# Editing a minibinder against a Campylobacter transposase

The target is a transposase from Campylobacter, possibly just one domain of it.

Target sequence: MVNLIKELEDIKVASEDEIFNLVCELIPQTKYILDNEKGMGKNLAIYLFPIFYYSKDKNYKEIISFLGLTPTIYESGTSVKKRTKIDKKGSNLVRKALFMSALSCVRFNPKFKDFYERLLSNGKPKKVALIAVCNKMIRHLKNKYFRYE

Starting binder sequence: DKEEIEETISELAARRTILKMLLKVDDIEGFHAFMVANGLISPDEKFDAKKTKKKIKKLIKKLEKQEKELKKKQ

Every structure and every effect on binding described here is computed, not measured in an experiment.

## Round 1

On the binder's first helix, E11 rests against target K12. What does the charge reversal E11->R do?

Prediction: The edit impairs modelled binding, and the variant cannot be placed confidently on the target. A positive arginine beside the target's lysine may turn attraction into repulsion. The starting design remains the template, the best design so far and the base for further edits.

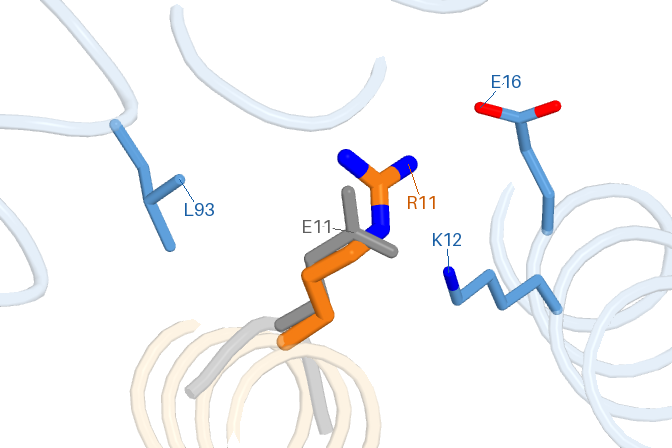
E11->R near target K12, E16 and L93, with the old side chain gray, the new one orange and target residues blue. Here and below, any dashes link polar atoms that lie close in one sampled model; some don't hold up in repeat predictions, and the text doesn't count them.

## Round 2

Binder L12, also on helix 1, meets target I11. How does the larger aromatic side chain of L12->F fare?

Prediction: It underperforms in silico and is dropped. The phenylalanine still touches target I11, so the contacts do not explain the loss; a rigid ring may simply fit less well than leucine.

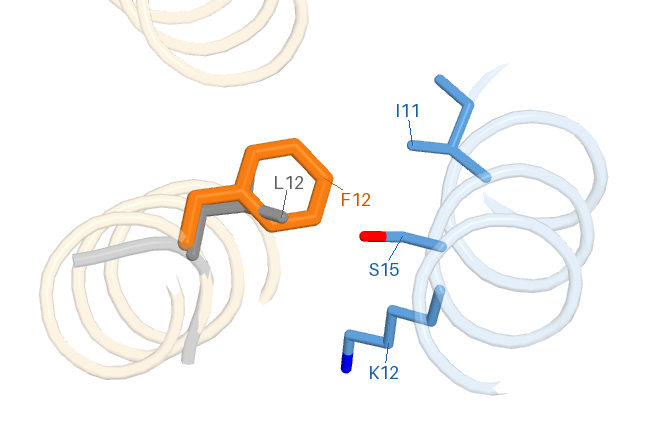
L12->F beside target I11, K12 and S15.

## Round 3

Binder T8 on helix 1 lies against target L8 and K12. What follows from T8->F?

Prediction: The modelled interaction gets weaker, and the template stays. No reliable bound arrangement emerges, perhaps because a site that accommodates a small threonine has too little room for a ring.

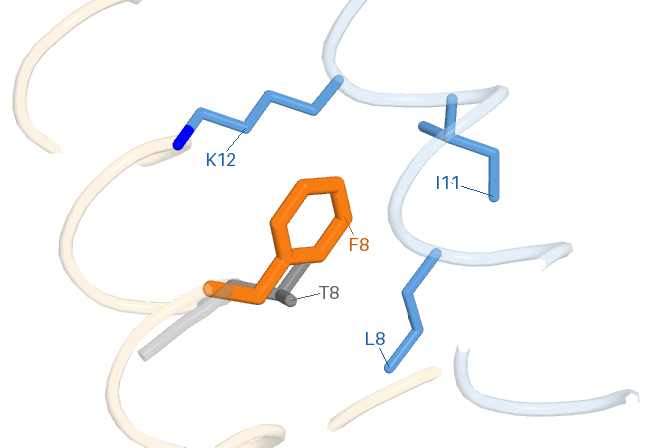
T8->F with target L8, I11 and K12.

## Round 4

Binder R15 on helix 1 hydrogen-bonds to target S15, Y47 and the backbone of K12, and also lies against E16 and I19. What happens with R15->W?

Prediction: Modelled binding is about the same, and the template keeps arginine. Tryptophan touches all these target residues but retains only the hydrogen bond to Y47, while binder Q66 gains one to target S15. Broad packing and this new bond may offset the lost polar contacts.

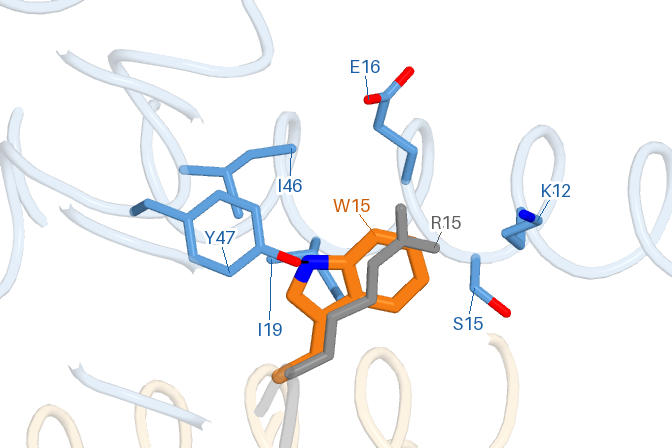
R15->W among target K12, S15, E16, I19, I46 and Y47.

## Round 5

Binder A14 on helix 1 touches target L93. On helix 3, I56 meets target L22 and Q66 grazes target I11. What is the effect of A14->Q/I56->Y/Q66->E?

Prediction: The predicted effect is strongly negative, and none of the edits is kept. The complex is too uncertain to show new contacts. Larger, more polar side chains may suit the two target leucines poorly, but no single edit can be blamed.

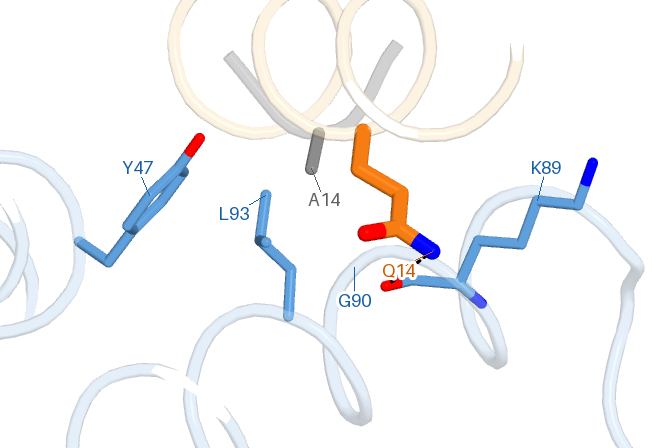
A14->Q near target Y47, K89, G90 and L93.

## Round 6

Binder M21 on helix 1 contacts target I51 and Y54, F34 on helix 2 brushes target R147 and E149, and loop residue L40 meets target Y32. How does M21->L/F34->Y/L40->I compare with the template?

Prediction: It outperforms the template in silico by a wide margin and replaces it. Binder L21 keeps target Y54, Y34 lies against target R147 and hydrogen-bonds to the K144 backbone, and I40 reaches target Q29 as well as Y32. Binder G30 gains a backbone hydrogen bond to target E149, and F31 trades target Q29 for K56 and R147. Closer engagement of the target's C-terminal stretch, helped by the tyrosine hydroxyl, is a plausible reason, though the edits are not separated.

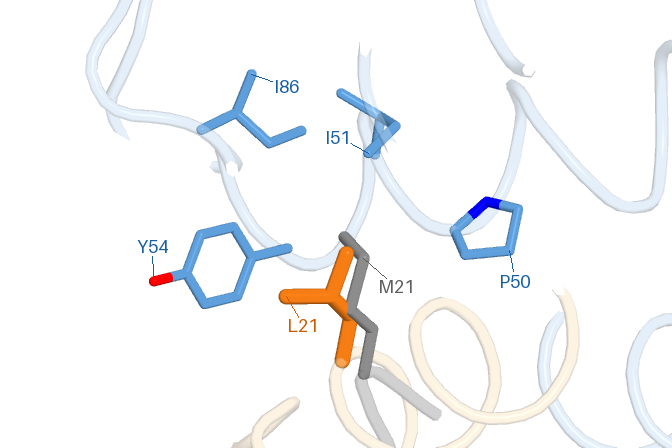
M21->L beside target P50, I51, Y54 and I86.

## Round 7

Binder I28 on helix 2 sits against target Y53. What comes of shortening it by one carbon with I28->V?

Prediction: The edit is predicted to impair binding, so isoleucine stays. Valine still meets target Y53, as binder L22 now does too, but binder G30 loses its bond to target E149 and H32 loses target P28. The smaller side chain may shift how helix 2 is seated.

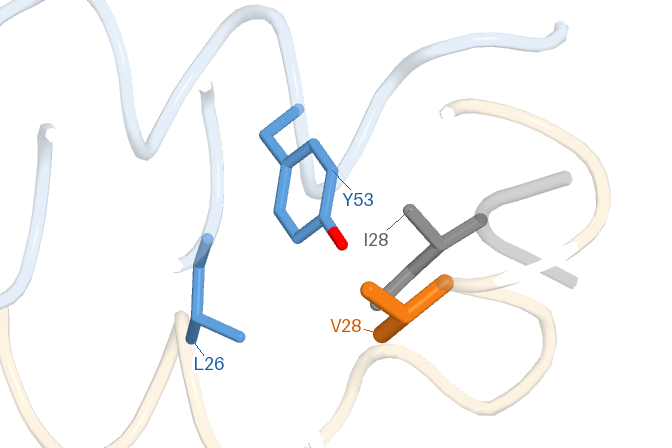
I28->V with target L26 and Y53.

## Round 8

Along binder helix 1, A14 touches target L93, R15 bonds to target K12, S15 and Y47 while lying against E16, and I18 meets target Y47 and P50. What does A14->L/R15->E/I18->T do?

Prediction: The modelled interaction gets much weaker, with no dependable placement of the binder, and the template stands. Glutamate may be repelled by target E16, threonine offers less nonpolar surface, and leucine may crowd the alanine's site. Their separate shares are unknown.

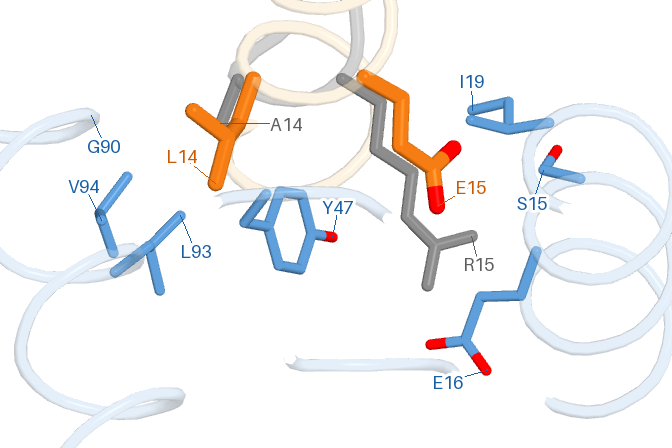
R15->E and A14->L near target S15, E16, I19, Y47 and L93.

## Round 9

Binder E11 now only skims target K12 and Y47. On helix 3, K55 touches target L22 and forms a salt bridge with E25, while L59 covers target E18, I19 and L22. How does E11->I/K55->R/L59->N perform?

Prediction: This combination underperforms in silico and is set aside. Binder I11 makes only glancing contact, R55 preserves the lysine's interactions, and N59 keeps just target L22. Links to target R147, Y148 and E149 also disappear. The loss could reflect either these distant changes or the reduced packing of a polar asparagine.

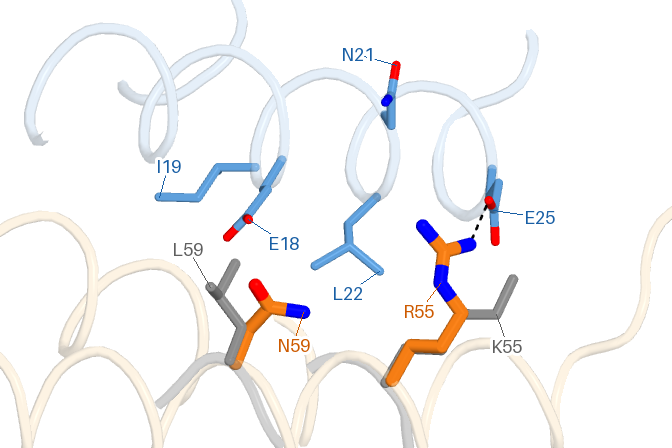
K55->R and L59->N facing target E18, I19, L22 and E25.

## Round 10

Binder L22 on helix 1 touches target L26 and P50, and F31 on helix 2 meets target Y53, K56 and F146 through Y148. On helix 3, L59 covers target E18, I19 and L22, and K73 pairs with target E7. What results from L22->M/F31->M/L59->K/K73->R?

Prediction: The set is predicted to improve binding and becomes the template. Binder M22 adds target V23, M31 keeps target Y53, K56 and Y148, and R73 maintains the salt bridge. Binder K59 retains the leucine's contacts and adds a salt bridge to target E18, showing how lysine can pack with its stem and pair with its tip. That pairing and the reach of flexible M22 may help, but neither is tested alone.

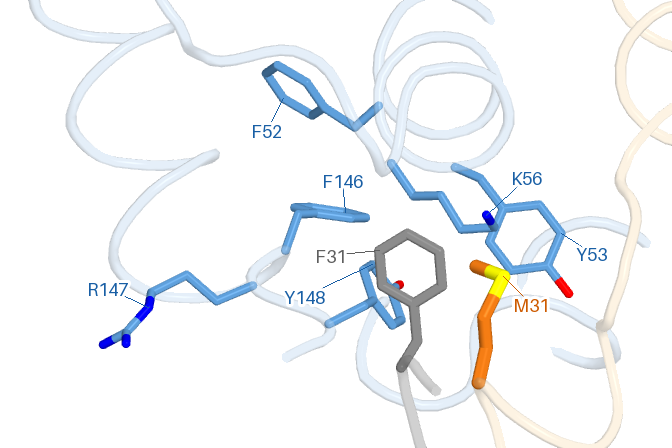
F31->M among target Y53, K56, F146, R147 and Y148.

## Round 11

Binder V25, in the loop after helix 1, contacts target Y53 and Y54. What does V25->F change?

Prediction: The modelled interaction gets stronger, and the edit joins the template. The ring keeps both tyrosines and also reaches target L26, I27 and P50. A few contacts elsewhere are lost, while binder L21 gains target P50 and I51. Phenylalanine probably fills a hydrophobic patch that valine only partly covers.

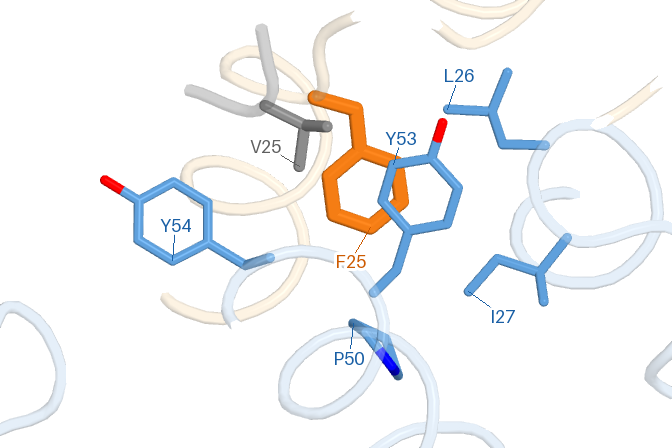
V25->F with target L26, I27, P50, Y53 and Y54.

## Round 12

Binder M35 on helix 2 meets target Q29. On helix 3, K62 forms a salt bridge with target E18, A49 grazes target L26, and L63 brushes target S15 and I19. How does M35->T/A49->V/K62->R/L63->Y fare?

Prediction: It underperforms badly in silico and is discarded. With no trustworthy bound structure, the cause is unclear. Threonine and valine branch near the backbone and may destabilize the helices, while tyrosine may crowd the interface.

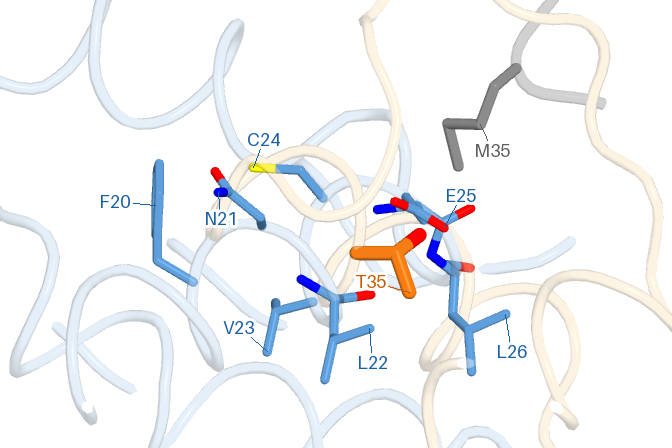
M35->T, with the variant laid onto the template's pose and target F20 through L26 drawn.

## Round 13

At the binder's N-terminus, D1 touches target M1. What is the effect of D1->S?

Prediction: Computed binding is essentially unchanged, and the template keeps D1. Serine only skims target M1 and L4, while binder Y34 gains a hydrogen bond to the target R147 backbone and L70 meets target L8. This chain end probably contributes little.

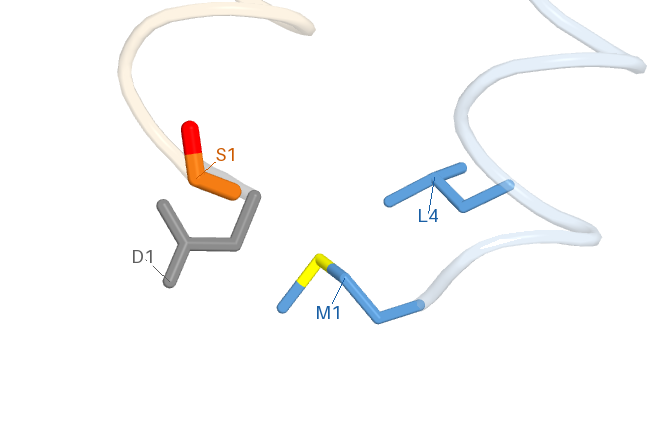
D1->S beside target M1 and L4.

## Round 14

Binder L21 contacts target P50, I51 and Y54, K59 touches target L22 and pairs with E18, and R73 pairs with target E7. What happens when L21->M/K59->L/R73->K restores the starting residues?

Prediction: The predicted effect is roughly neutral, so the template is retained. Binder M21 adds target I86, L59 lies against target E18 and I19 without a salt bridge, and K73 still pairs with target E7. Unless opposing effects cancel, the gains of rounds 6 and 10 probably owe more to their other edits.

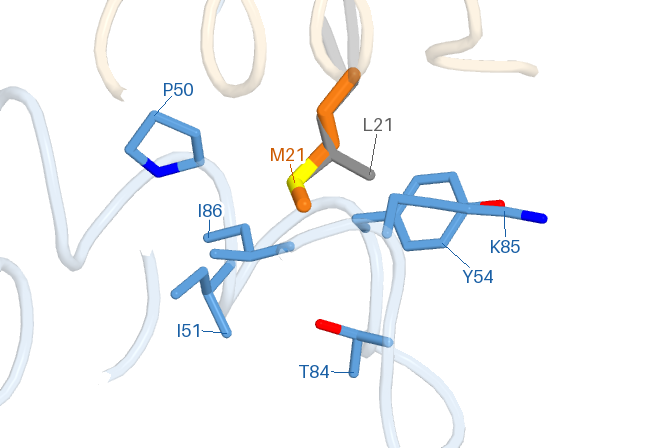
L21->M near target P50, I51, Y54 and I86.

## Round 15

Binder L21 meets target P50, I51 and Y54, and M22 meets target L22, V23, L26 and P50. Binder I28 touches target L26 and makes a backbone hydrogen bond to Y53, while K59 engages target E18 and L22. What does L21->F/M22->I/I28->V/K59->W do?

Prediction: These edits are predicted to impair binding severely, and none carries forward. Binder F21 loses target P50, I22 keeps only P50, and W59 touches target S15 and E18 with no salt bridge. Binder V28 retains its contacts and adds packing against target Y53, but F25 loses target L26. Poorer filling of the hydrophobic patch is a likely contributor, and I28->V already underperforms alone in round 7.

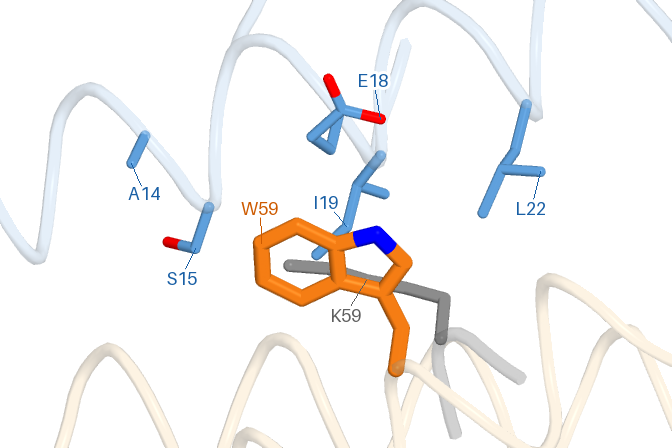
K59->W facing target S15, E18, I19 and L22.

## Round 16

Binder F25 spans target L26, I27, P50, Y53 and Y54, M35 touches target Q29, and I56 meets target L22. How does F25->G/M35->L/I56->V compare?

Prediction: The predicted effect is negative, leaving the template in place. Binder L35 and V56 keep their partners, whereas G25 scarcely reaches the two target tyrosines and L21 loses target P50. Removing the ring is the likeliest cause, in line with round 11, though the other edits may contribute.

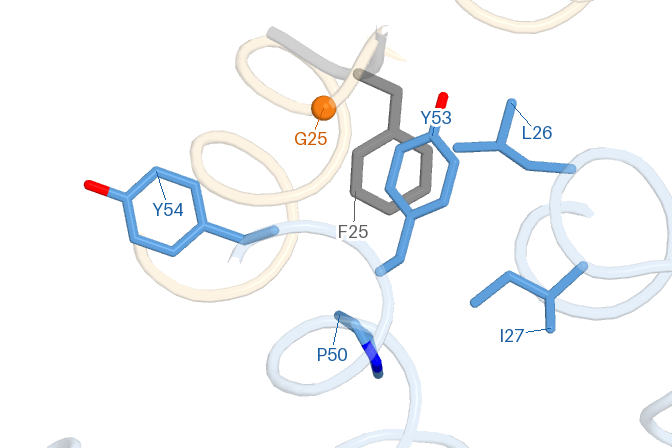
F25->G with target L26, I27, P50, Y53 and Y54.

## Round 17

Binder F47, in the loop before helix 3, now makes only faint contact with target E25. What follows from F47->W?

Prediction: The modelled interaction gets far weaker, and the edit is rejected. Tryptophan hydrogen-bonds to the target E25 backbone and lies against L26 and P28, while binder Y34 loses its hold on target E149. The bulkier ring may shift the binder, but the contacts do not readily explain so large a drop.

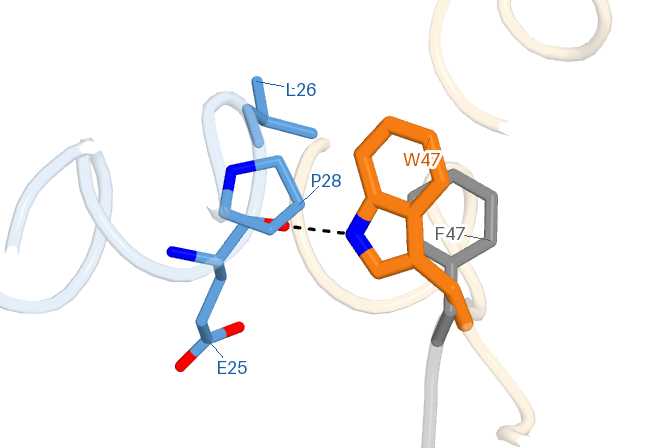
F47->W beside target E25, L26 and P28.

## Round 18

Binder F25 occupies the patch around target L26, P50 and Y53. On helix 3, I56 touches target L22 and L63 skims target S15 and I19. What is the effect of F25->Y/I56->E/L63->R?

Prediction: The variant falls far below the template in silico and is not kept. Its position on the target is uncertain. Each edit brings a hydroxyl or a charge toward largely nonpolar surface, where shedding water could be costly, but their effects cannot be separated.

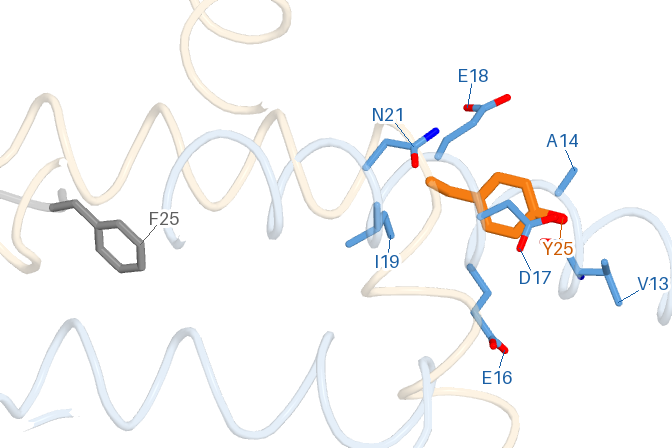
F25->Y, with the variant laid onto the template's pose and target V13, A14, E16 through I19 and N21 drawn.

## Round 19

Binder G30 on helix 2 lightly contacts target Y148. What does adding a side chain through G30->F do?

Prediction: The edit is predicted to impair binding greatly, so glycine stays. Phenylalanine finds no lasting partner on the target, and binder D27 loses its backbone hydrogen bond to target Y53. The added bulk may disturb the neighbouring loop.

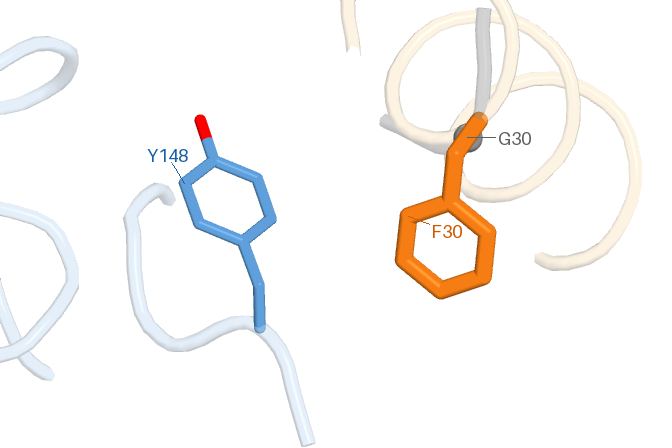
G30->F near target Y148.

## The resulting design and what the target favors

The best design overall is the template from round 11, predicted to bind far better than the start. It carries M21->L/L22->M/V25->F/F31->M/F34->Y/L40->I/L59->K/K73->R.

Final binder sequence: DKEEIEETISELAARRTILKLMLKFDDIEGMHAYMVANGIISPDEKFDAKKTKKKIKKKIKKLEKQEKELKKRQ

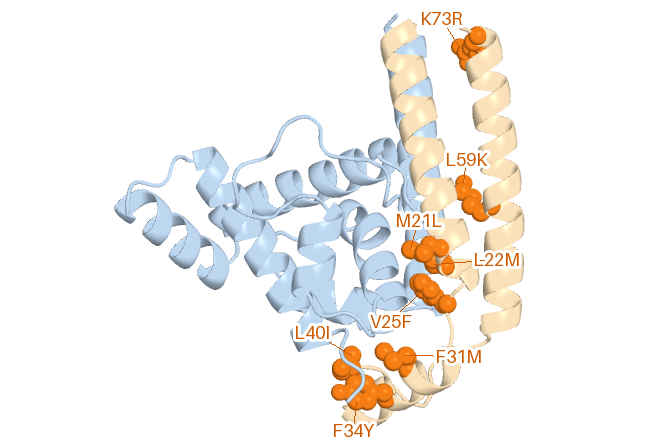
The final complex, with the target pale blue, the binder pale orange and side chains that differ from the start as orange spheres.

The predictions favor a well-filled hydrophobic centre around target L26, I27, P50, Y53 and Y54. Binder F25 has the clearest support, as the only edit that improves modelled binding on its own. Around it sit binder I18, a flexible M22, leucine or methionine at 21, and isoleucine in preference to valine at 28. Binder M31 and Y34 extend the interface to the target's C-terminal stretch, and I40 covers target Q29 and Y32, although their support comes from combined edits.

Beyond this centre, the predictions favor a large side chain at binder position 15, arginine or tryptophan, that packs broadly and hydrogen-bonds to target Y47. On helix 3, nonpolar I56 meets target L22, while positive residues at 55, 62 and 73 pair with target E25, E18 and E7. The further salt bridge from binder K59 appears optional.

The predictions disfavor phenylalanine at binder positions 8, 12 and 30, tryptophan at 47 and arginine at 11, as well as combinations that enlarge A14 or put glutamate at 15 or 56. Extra bulk appears useful where the target offers a hydrophobic space to fill, and extra contacts alone do not ensure stronger predicted binding.